Researcher: The target is an antibiotic biosynthesis monooxygenase family protein from Rhodospirillales: MAIARIWSCRADPKDPDAYPRHFRDKVLPELDTIPGFLGAMLMRRDLDGAIEYTVLTRWVSLDVIRRFTGRDVNAAVVHPDIAVALIDYDQTVTHSEIVEKVWSSR

The starting binder is a nanobody: QVQLVESGGGLVQAGGSLRLSCAASESIFGHFTMGWFRQAPGPEREFVATISLRGSVTYYRNSVKGRFTISRDNAKNTVYLQMNNMKPEDTAVYYCAAVDGLFKTKAEEFDYWGQGTQVTVSS

A model of the two together, with the target as the first chain:
């Protein structure tokens, strides 16, 4: 069963592109090297005084996710350079089994 | 089994350069985040540099930025540390380390360690 991993952060509205650029340029290329990484969505929600970014990643298994997280699969994976640019971010991450996935063909 | 072997250590004058190498015995070398740590007299291993799986992300201790460069050659299962403009405070035993997972920078996060190579910088 495929696994969803969902993580969120809050970014400074004065630097709205810092996290998307980091994700595109630094995180995604490394994820693409991991066999069993199935894809990602980066989502944005505007809040008062912050931009919330949510990353959903899809994986074949929890064991494959450890290639991304290391031993503690629930720990957030956040590079120090982007951590100092964010207001805050989720320190722990949960995982969900994907029991149904539907894409409209119409 | 992952085994890591450092080489290239030695004595160098202040301002000089050395290049350390770390060869891995494991064909899955590209699966690991690789790092260099060092230990001067004292209990703790100090972070020096890390490099991501494909090498696109590096991170350095502030005191070595601009002087040291980490790189990797996944076809040869080898990681390198080029050390330029060396200073007496760079004197230490240098260790190669490896771990699953991205963006690890703390010694306690790394699972596999080499035996270390001595680097001595004389003034």
């Amino acid at each position: 069963m495929a696994i969803a991993r969902i993580w969120s952060c809050r970014a400074d509205p004065k630097d709205p592109d810092a996290y998307p650029r980091h994700f595109r340029d630094k995180v995604l290329p490394e994820l693409d090297t991991i066999p069993g990484f199935l894809g990602a969505m980066l989502m944005r929600r505007d809040l008062d005084g912050a931009i919330e970014y949510t990353v959903l990643t899809r994986w074949v298994s929890l064991d494959v996710i450890r290639r991304f997280t290391g031993r503690d699969v629930n720990a957030a994976v956040v590079h120090p350079d982007i951590a100092v640019a964010l207001i805050d971010y989720d320190q722990t991450v949960t995982h969900s089994e994907i029991v149904e996935k539907v894409w409209s063909s119409r | 089994q992952v085994q890591l072997v450092e080489s290239g250590g030695g004595l160098v004058q202040a301002g000089g350069s050395l290049r350390l190498s770390c060869a891995a015995s494991e064909s899955i070398f590209g699966h690991f985040t690789m790092g260099w740590f060092r230990q001067a007299p004292g209990p703790e291993r100090e972070f020096v540099a890390t490099i991501s799986l494909r090498g696109s992300v590096t991170y350095y201790r502030n005191s070595v930025k601009g002087r040291f460069t980490i790189s990797r050659d996944n076809a040869k299962n080898t990681v390198y540390l080029q050390m330029n403009n060396m200073k007496p405070e760079d004197t230490a035993v240098y260790y190669c380390a490896a771990v699953d997972g991205l963006f690890k920078t703390k010694a306690e996060e790394f699972d596999y360690w080499g035996q270390g190579t001595q680097v001595t910088v004389s003034s």

How does it sit?

Modeller: Numbering is sequential along each chain, not by an antibody scheme. The binder's CDR2 loop hydrogen-bonds to target E30, on a helix, through S52, L53, R54 and S56. Its CDR3 follows the backbone of target R67 to T69 and forms salt bridges with target R67 and R71. Binder Y59 and F103 rest near target H79. All structures and binding effects here are computed estimates that experiments would have to confirm. Each trial is compared with the template, the best design so far.

Researcher: Is the S56→I variant a stronger or weaker binder than the starting template?

Modeller: Weaker, by prediction. Serine hydrogen-bonds to target E30 through both backbone and side chain. Isoleucine lacks the hydroxyl, which may be why this variant cannot be placed reliably.

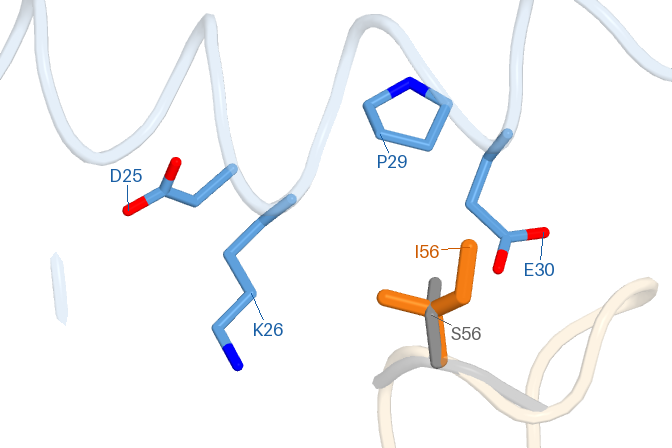
S56→I near target K26, P29 and E30, with the old side chain gray, the new one orange and target residues blue. Here and below, any dashes link polar atoms that lie close in one sampled model; some don't hold up in repeat predictions, and the text doesn't count them.

Researcher: Suppose H31→F and K104→P were present. Would the binder be poorer?

Modeller: Yes, far poorer in the prediction. Binder H31 contacts target R67, and binder K104 hydrogen-bonds to the backbone of target T69. Proline cannot supply that bond, but the variant's placement is uncertain and neither substitution is isolated.

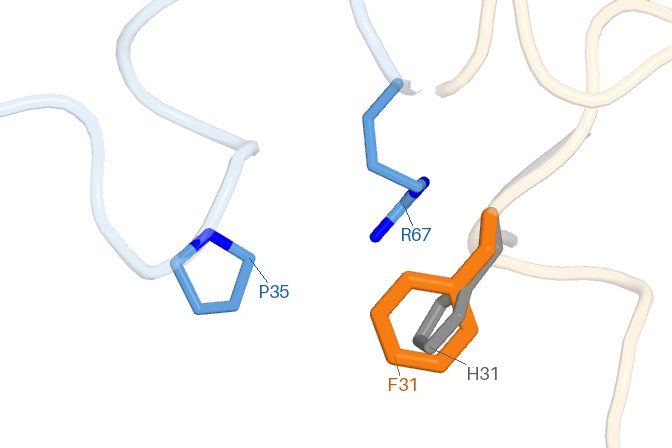
H31→F near target P35 and R67, with the variant laid onto the earlier pose.

Researcher: Is Y59→L likely to gain or lose affinity?

Modeller: It is predicted to lose affinity. Tyrosine lies against target H79, P80 and D81, while the variant has no dependable binding position. The shorter leucine may cover that patch less well in this template.

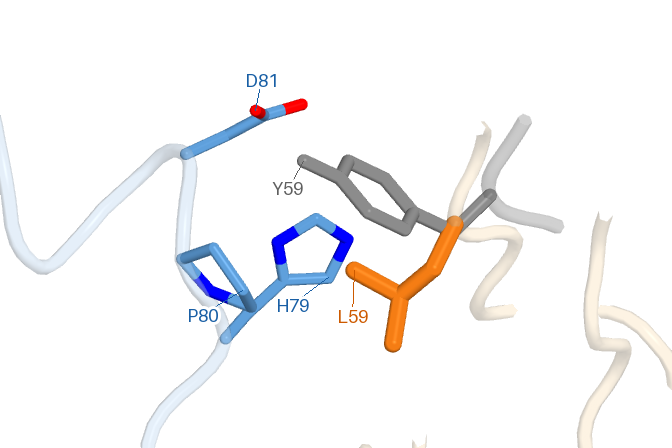
Y59→L beside target H79, P80 and D81.

Researcher: Should I expect F32→R to boost binding?

Modeller: Yes, a boost is predicted, and R32 enters the template. Phenylalanine has no steady contact, and arginine sits near the like-charged target R67, which does not explain a gain. The benefit may be indirect: binder G30 gains a backbone hydrogen bond to target R67, and binder D100 settles against it. Meanwhile, binder H31, R54 and F103 lose their packing with target R67, E30 and V27, respectively.

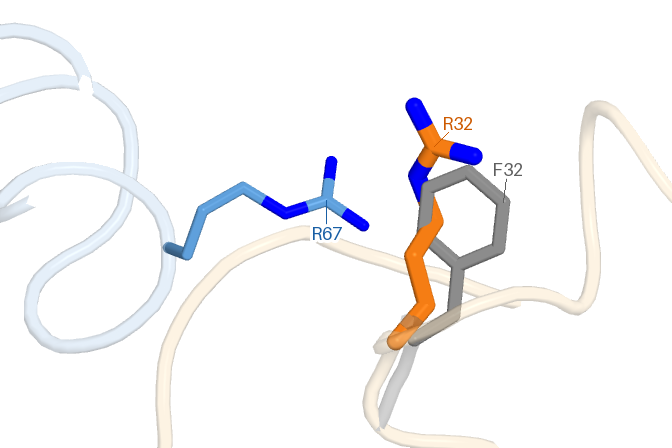
F32→R beside target R67.

Researcher: Does R32→L with S56→T enhance binding?

Modeller: No, it reduces modelled binding. Threonine keeps the bonds to target E30 and adds a backbone bond to target K26. Leucine only grazes target R67, which regains packing with binder H31 but loses its bond to binder G30. Undoing the previous rearrangement could be the cost, though threonine may contribute.

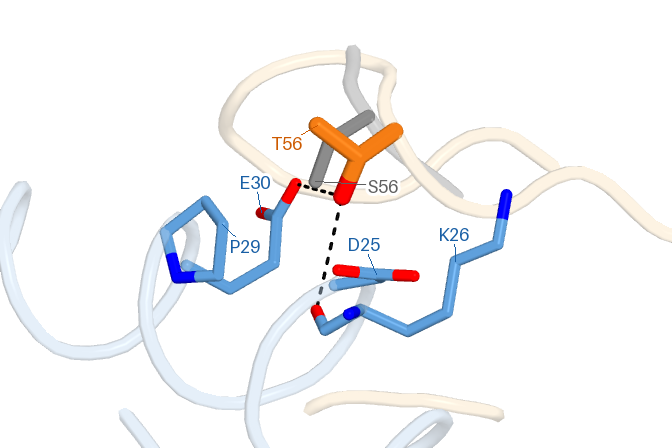
S56→T near target K26, P29 and E30.

Researcher: Is K104→T stronger or weaker than the template?

Modeller: Much weaker, as computed, with no trustworthy placement. Lysine reaches the backbone of target T69, and threonine is probably too short to do the same.

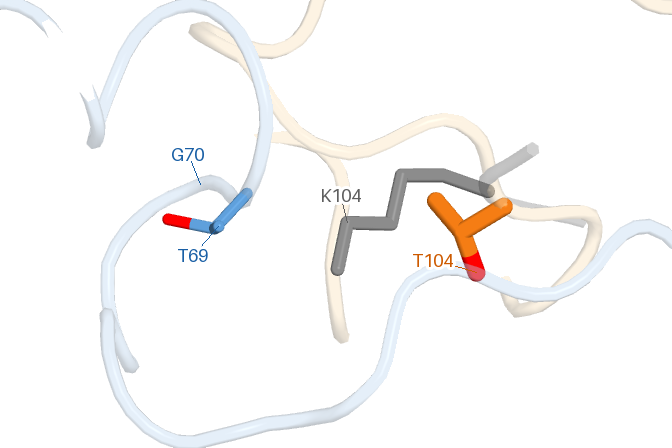
K104→T near target T69 and G70, with the variant laid onto the earlier pose.

Researcher: Would E108→R make a poorer binder?

Modeller: No, it is predicted to be about as good, so the template keeps E108. Glutamate only brushes target R71 in this template, and arginine makes no lasting contact. Such a marginal position apparently tolerates a reversed charge.

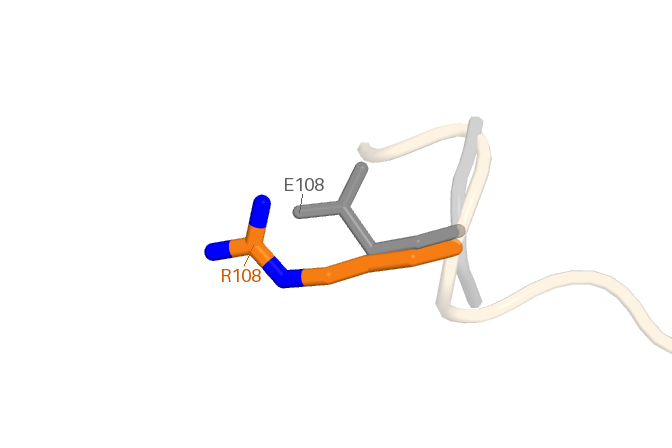
E108→R, with no target residue close enough to draw.

Researcher: Assess whether G101→F is likely to gain or lose affinity.

Modeller: A large loss is predicted. Glycine makes a backbone-to-backbone hydrogen bond with target R67, while the variant finds no convincing fit. So close an approach may leave no room for a ring.

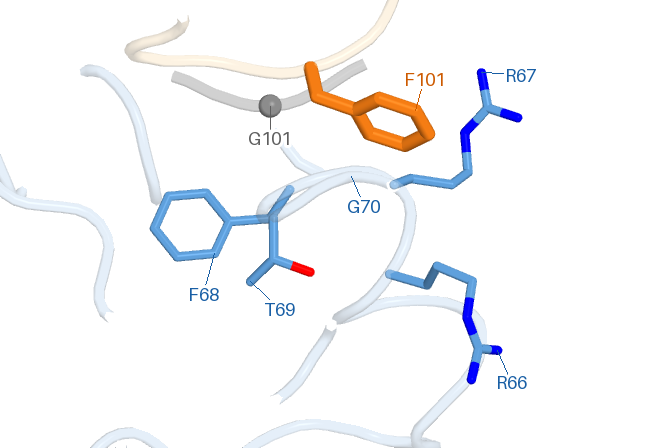
G101→F beside target R66 through G70.

Researcher: Should I expect a boost from Y59→D with E109→G?

Modeller: No, expect a steep decline. Tyrosine rests on target H79 and P80, glutamate skims target R71, and the variant's contacts are unresolved. Trading a packing ring for a short, charged group is a plausible cause, but the glycine could also loosen CDR3.

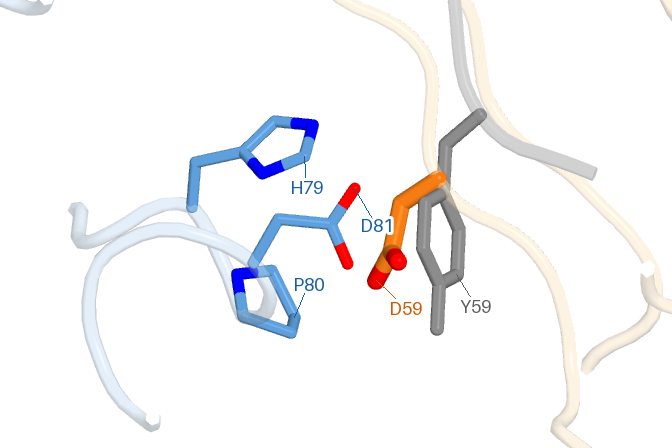
Y59→D beside target H79, P80 and D81.

Researcher: Does Y59→F enhance binding?

Modeller: Yes, it enhances predicted binding, and F59 is carried forward. Both rings lie against target H79 and P80, so the contacts do not explain the gain. Perhaps the tyrosine hydroxyl is costly to shield from water there.

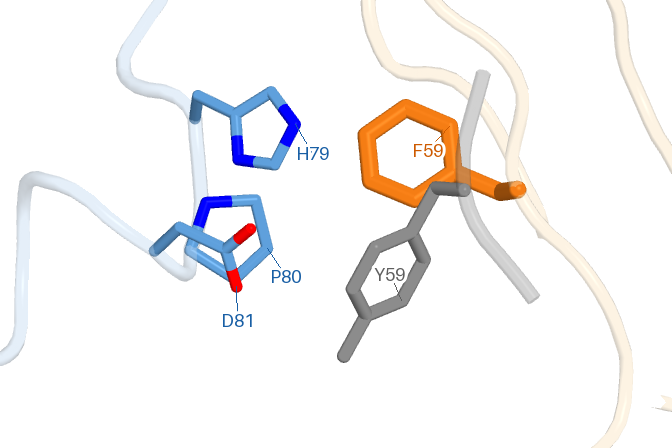
Y59→F beside target H79, P80 and D81.

Researcher: Is the L102→F variant stronger or weaker?

Modeller: Stronger in the prediction, so F102 joins the template. Leucine touches target E30 and F68 and bonds backbone to backbone with the latter. Phenylalanine keeps all that and also reaches target L31 and I34, suggesting that it fills a largely hydrophobic hollow more completely.

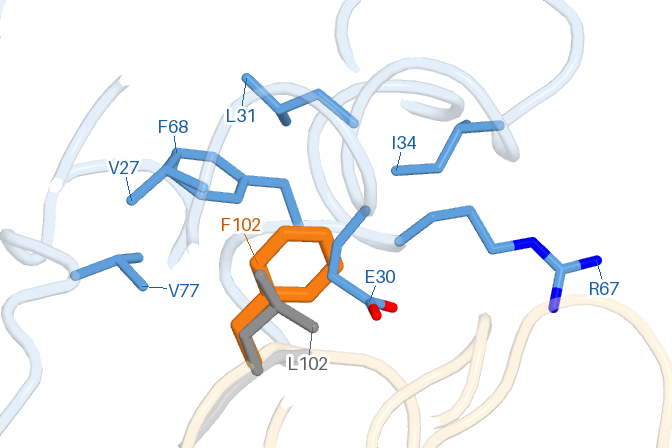
L102→F among target E30, L31, I34 and F68.

Researcher: Suppose H31→W were present. Would binding be poorer?

Modeller: No, it is modelled as about equal, and H31 stays. In this template, histidine hydrogen-bonds to the backbone of target T33 and leans on target P35. Tryptophan loses the bond but spreads across target T33, P35 and R67, which may compensate.

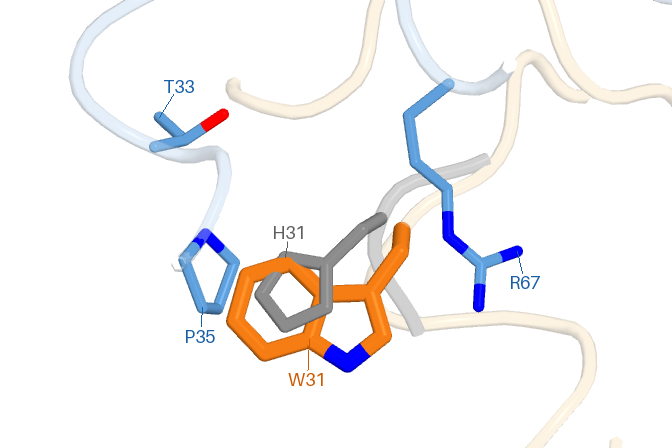
H31→W near target T33, P35 and R67.

Researcher: Is G55→F likely to gain or lose affinity?

Modeller: It is expected to lose a great deal. Glycine has only a light contact with target E30, yet the variant cannot be positioned with confidence. A bulky side chain may crowd the target helix or distort the CDR2 turn.

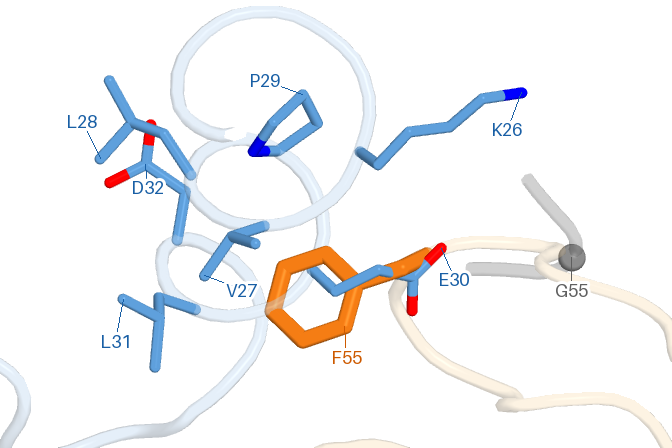
G55→F near target K26 through D32, with the variant laid onto the earlier pose.

Researcher: Should G55→L with G101→P boost binding?

Modeller: No, expect a sharp decline. The glycines adjoin target E30 and R67, respectively, and no reliable arrangement emerges without them. Leucine adds bulk, while proline restricts the backbone and removes its amide hydrogen. Either could be responsible.

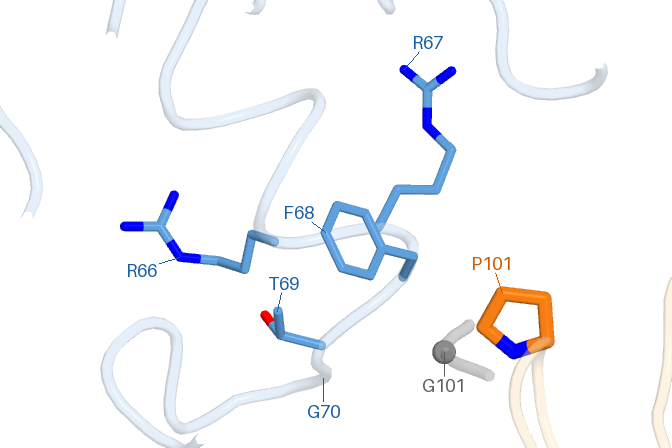
G101→P beside target R66 through G70.

Researcher: Does D100→I with K104→Y enhance binding?

Modeller: No, it greatly reduces computed binding and leaves the new contacts uncertain. Isoleucine cannot keep aspartate's salt bridge to target R67, and tyrosine may not reproduce lysine's bond to the backbone of target T69. Their shares cannot be separated.

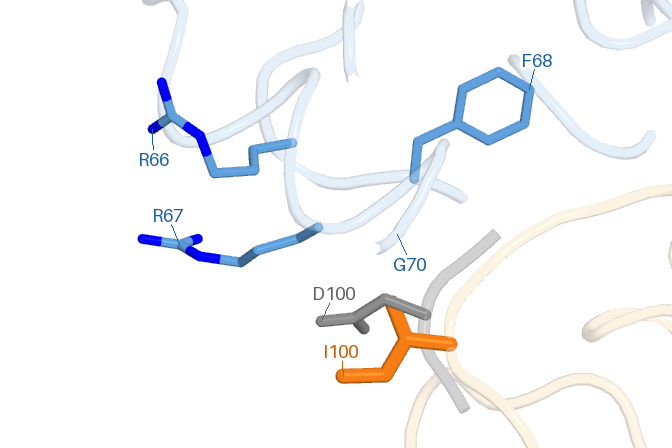
D100→I near target R66, R67, F68 and G70.

Researcher: Is G101→S stronger or weaker than the template?

Modeller: Far weaker, by prediction. Glycine bonds to the backbone of target R67, and even with serine the binder has no settled placement. Along with the phenylalanine and proline variants, this suggests a space or backbone shape that only glycine suits.

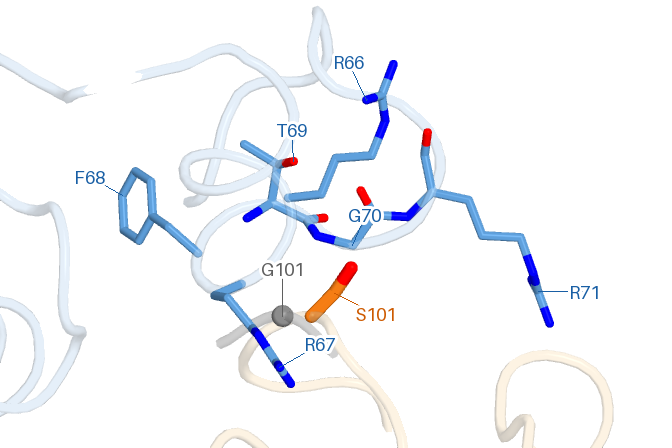
G101→S near target R66 through R71, with the variant laid onto the earlier pose.

Researcher: With H31→M, would the binder be poorer?

Modeller: Yes, much poorer as modelled. Histidine's contacts with target T33 and P35 vanish, and methionine holds nothing steadily. Binder R32 gains hydrogen bonds to target T33 and packing with target I34, hinting at a shifted loop. Since tryptophan is tolerated, a flat ring may help seat CDR1, although the earlier phenylalanine pairing cannot confirm that.

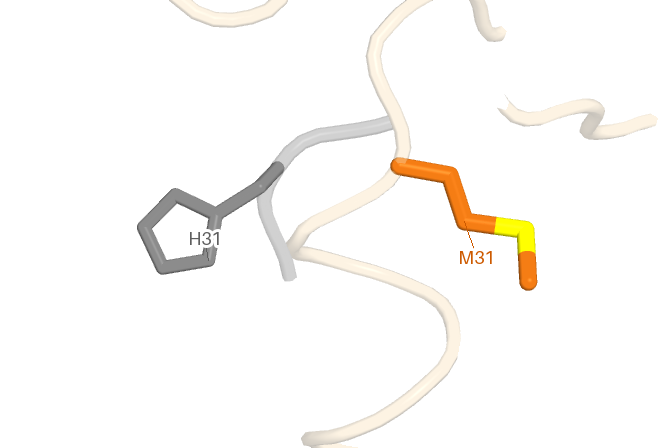
H31→M, with the old binder laid onto the new pose and no target residue close enough to draw.

Researcher: Assess whether S56→I with F59→L is likely to gain or lose affinity.

Modeller: It is predicted to gain affinity, and both enter the template. Isoleucine gives up serine's side-chain bond to target E30, keeps the backbone bond, and nestles against target K26, P29 and E30. Leucine covers target H79 and P80 as phenylalanine does. The added packing may help, but neither substitution earns separate credit. I56 and L59 each fare worse alone in the starting design, so their value seems to depend on each other or on the template now carrying R32 and F102.

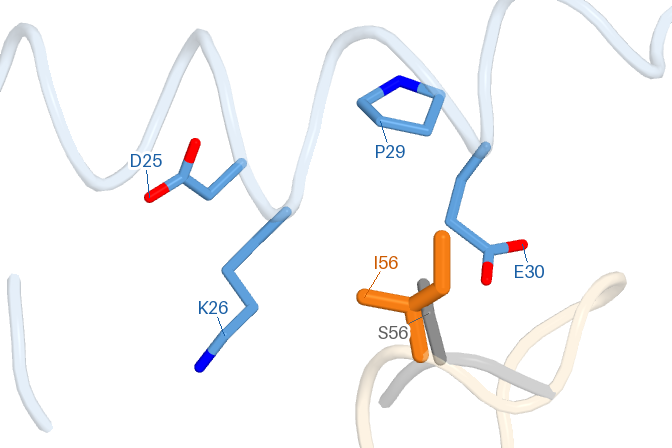
S56→I near target K26, P29 and E30.

Researcher: Which design is best overall?

Modeller: The one carrying F32→R, S56→I, Y59→L and L102→F, predicted to bind far better than the start, with a confidently modelled interface: QVQLVESGGGLVQAGGSLRLSCAASESIFGHRTMGWFRQAPGPEREFVATISLRGIVTLYRNSVKGRFTISRDNAKNTVYLQMNNMKPEDTAVYYCAAVDGFFKTKAEEFDYWGQGTQVTVSS

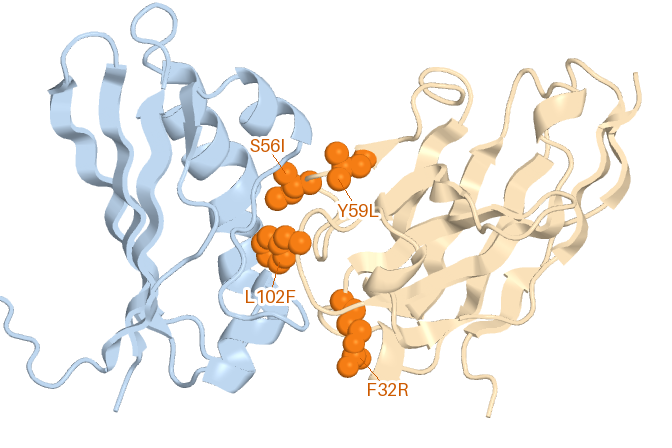
The whole final complex, with the target pale blue, the binder pale orange and side chains that differ from the start as orange spheres.

Researcher: What does this target want from a binder?

Modeller: The predictions favor hydrogen bonds around target E30, from binder S52 and the CDR2 backbone, with hydrophobic packing nearby. That means phenylalanine at binder 102 against target L31, I34 and F68, and a nonpolar side chain at binder 59 against target H79 and P80. Binder I56 and L59 are favored as a pair in the later template. Binder F103 covers target V77 to H79, though no trial varies it.

Along target R67 to T69, they favor glycine at binder 101, lysine at 104 and probably aspartate at 100. In CDR1, they favor histidine or tryptophan at 31 and arginine at 32, whose benefit seems indirect. They argue against any side chain at binder 101, bulk at 55, a short replacement at 104, methionine at 31 and, less certainly, an acidic residue at 59.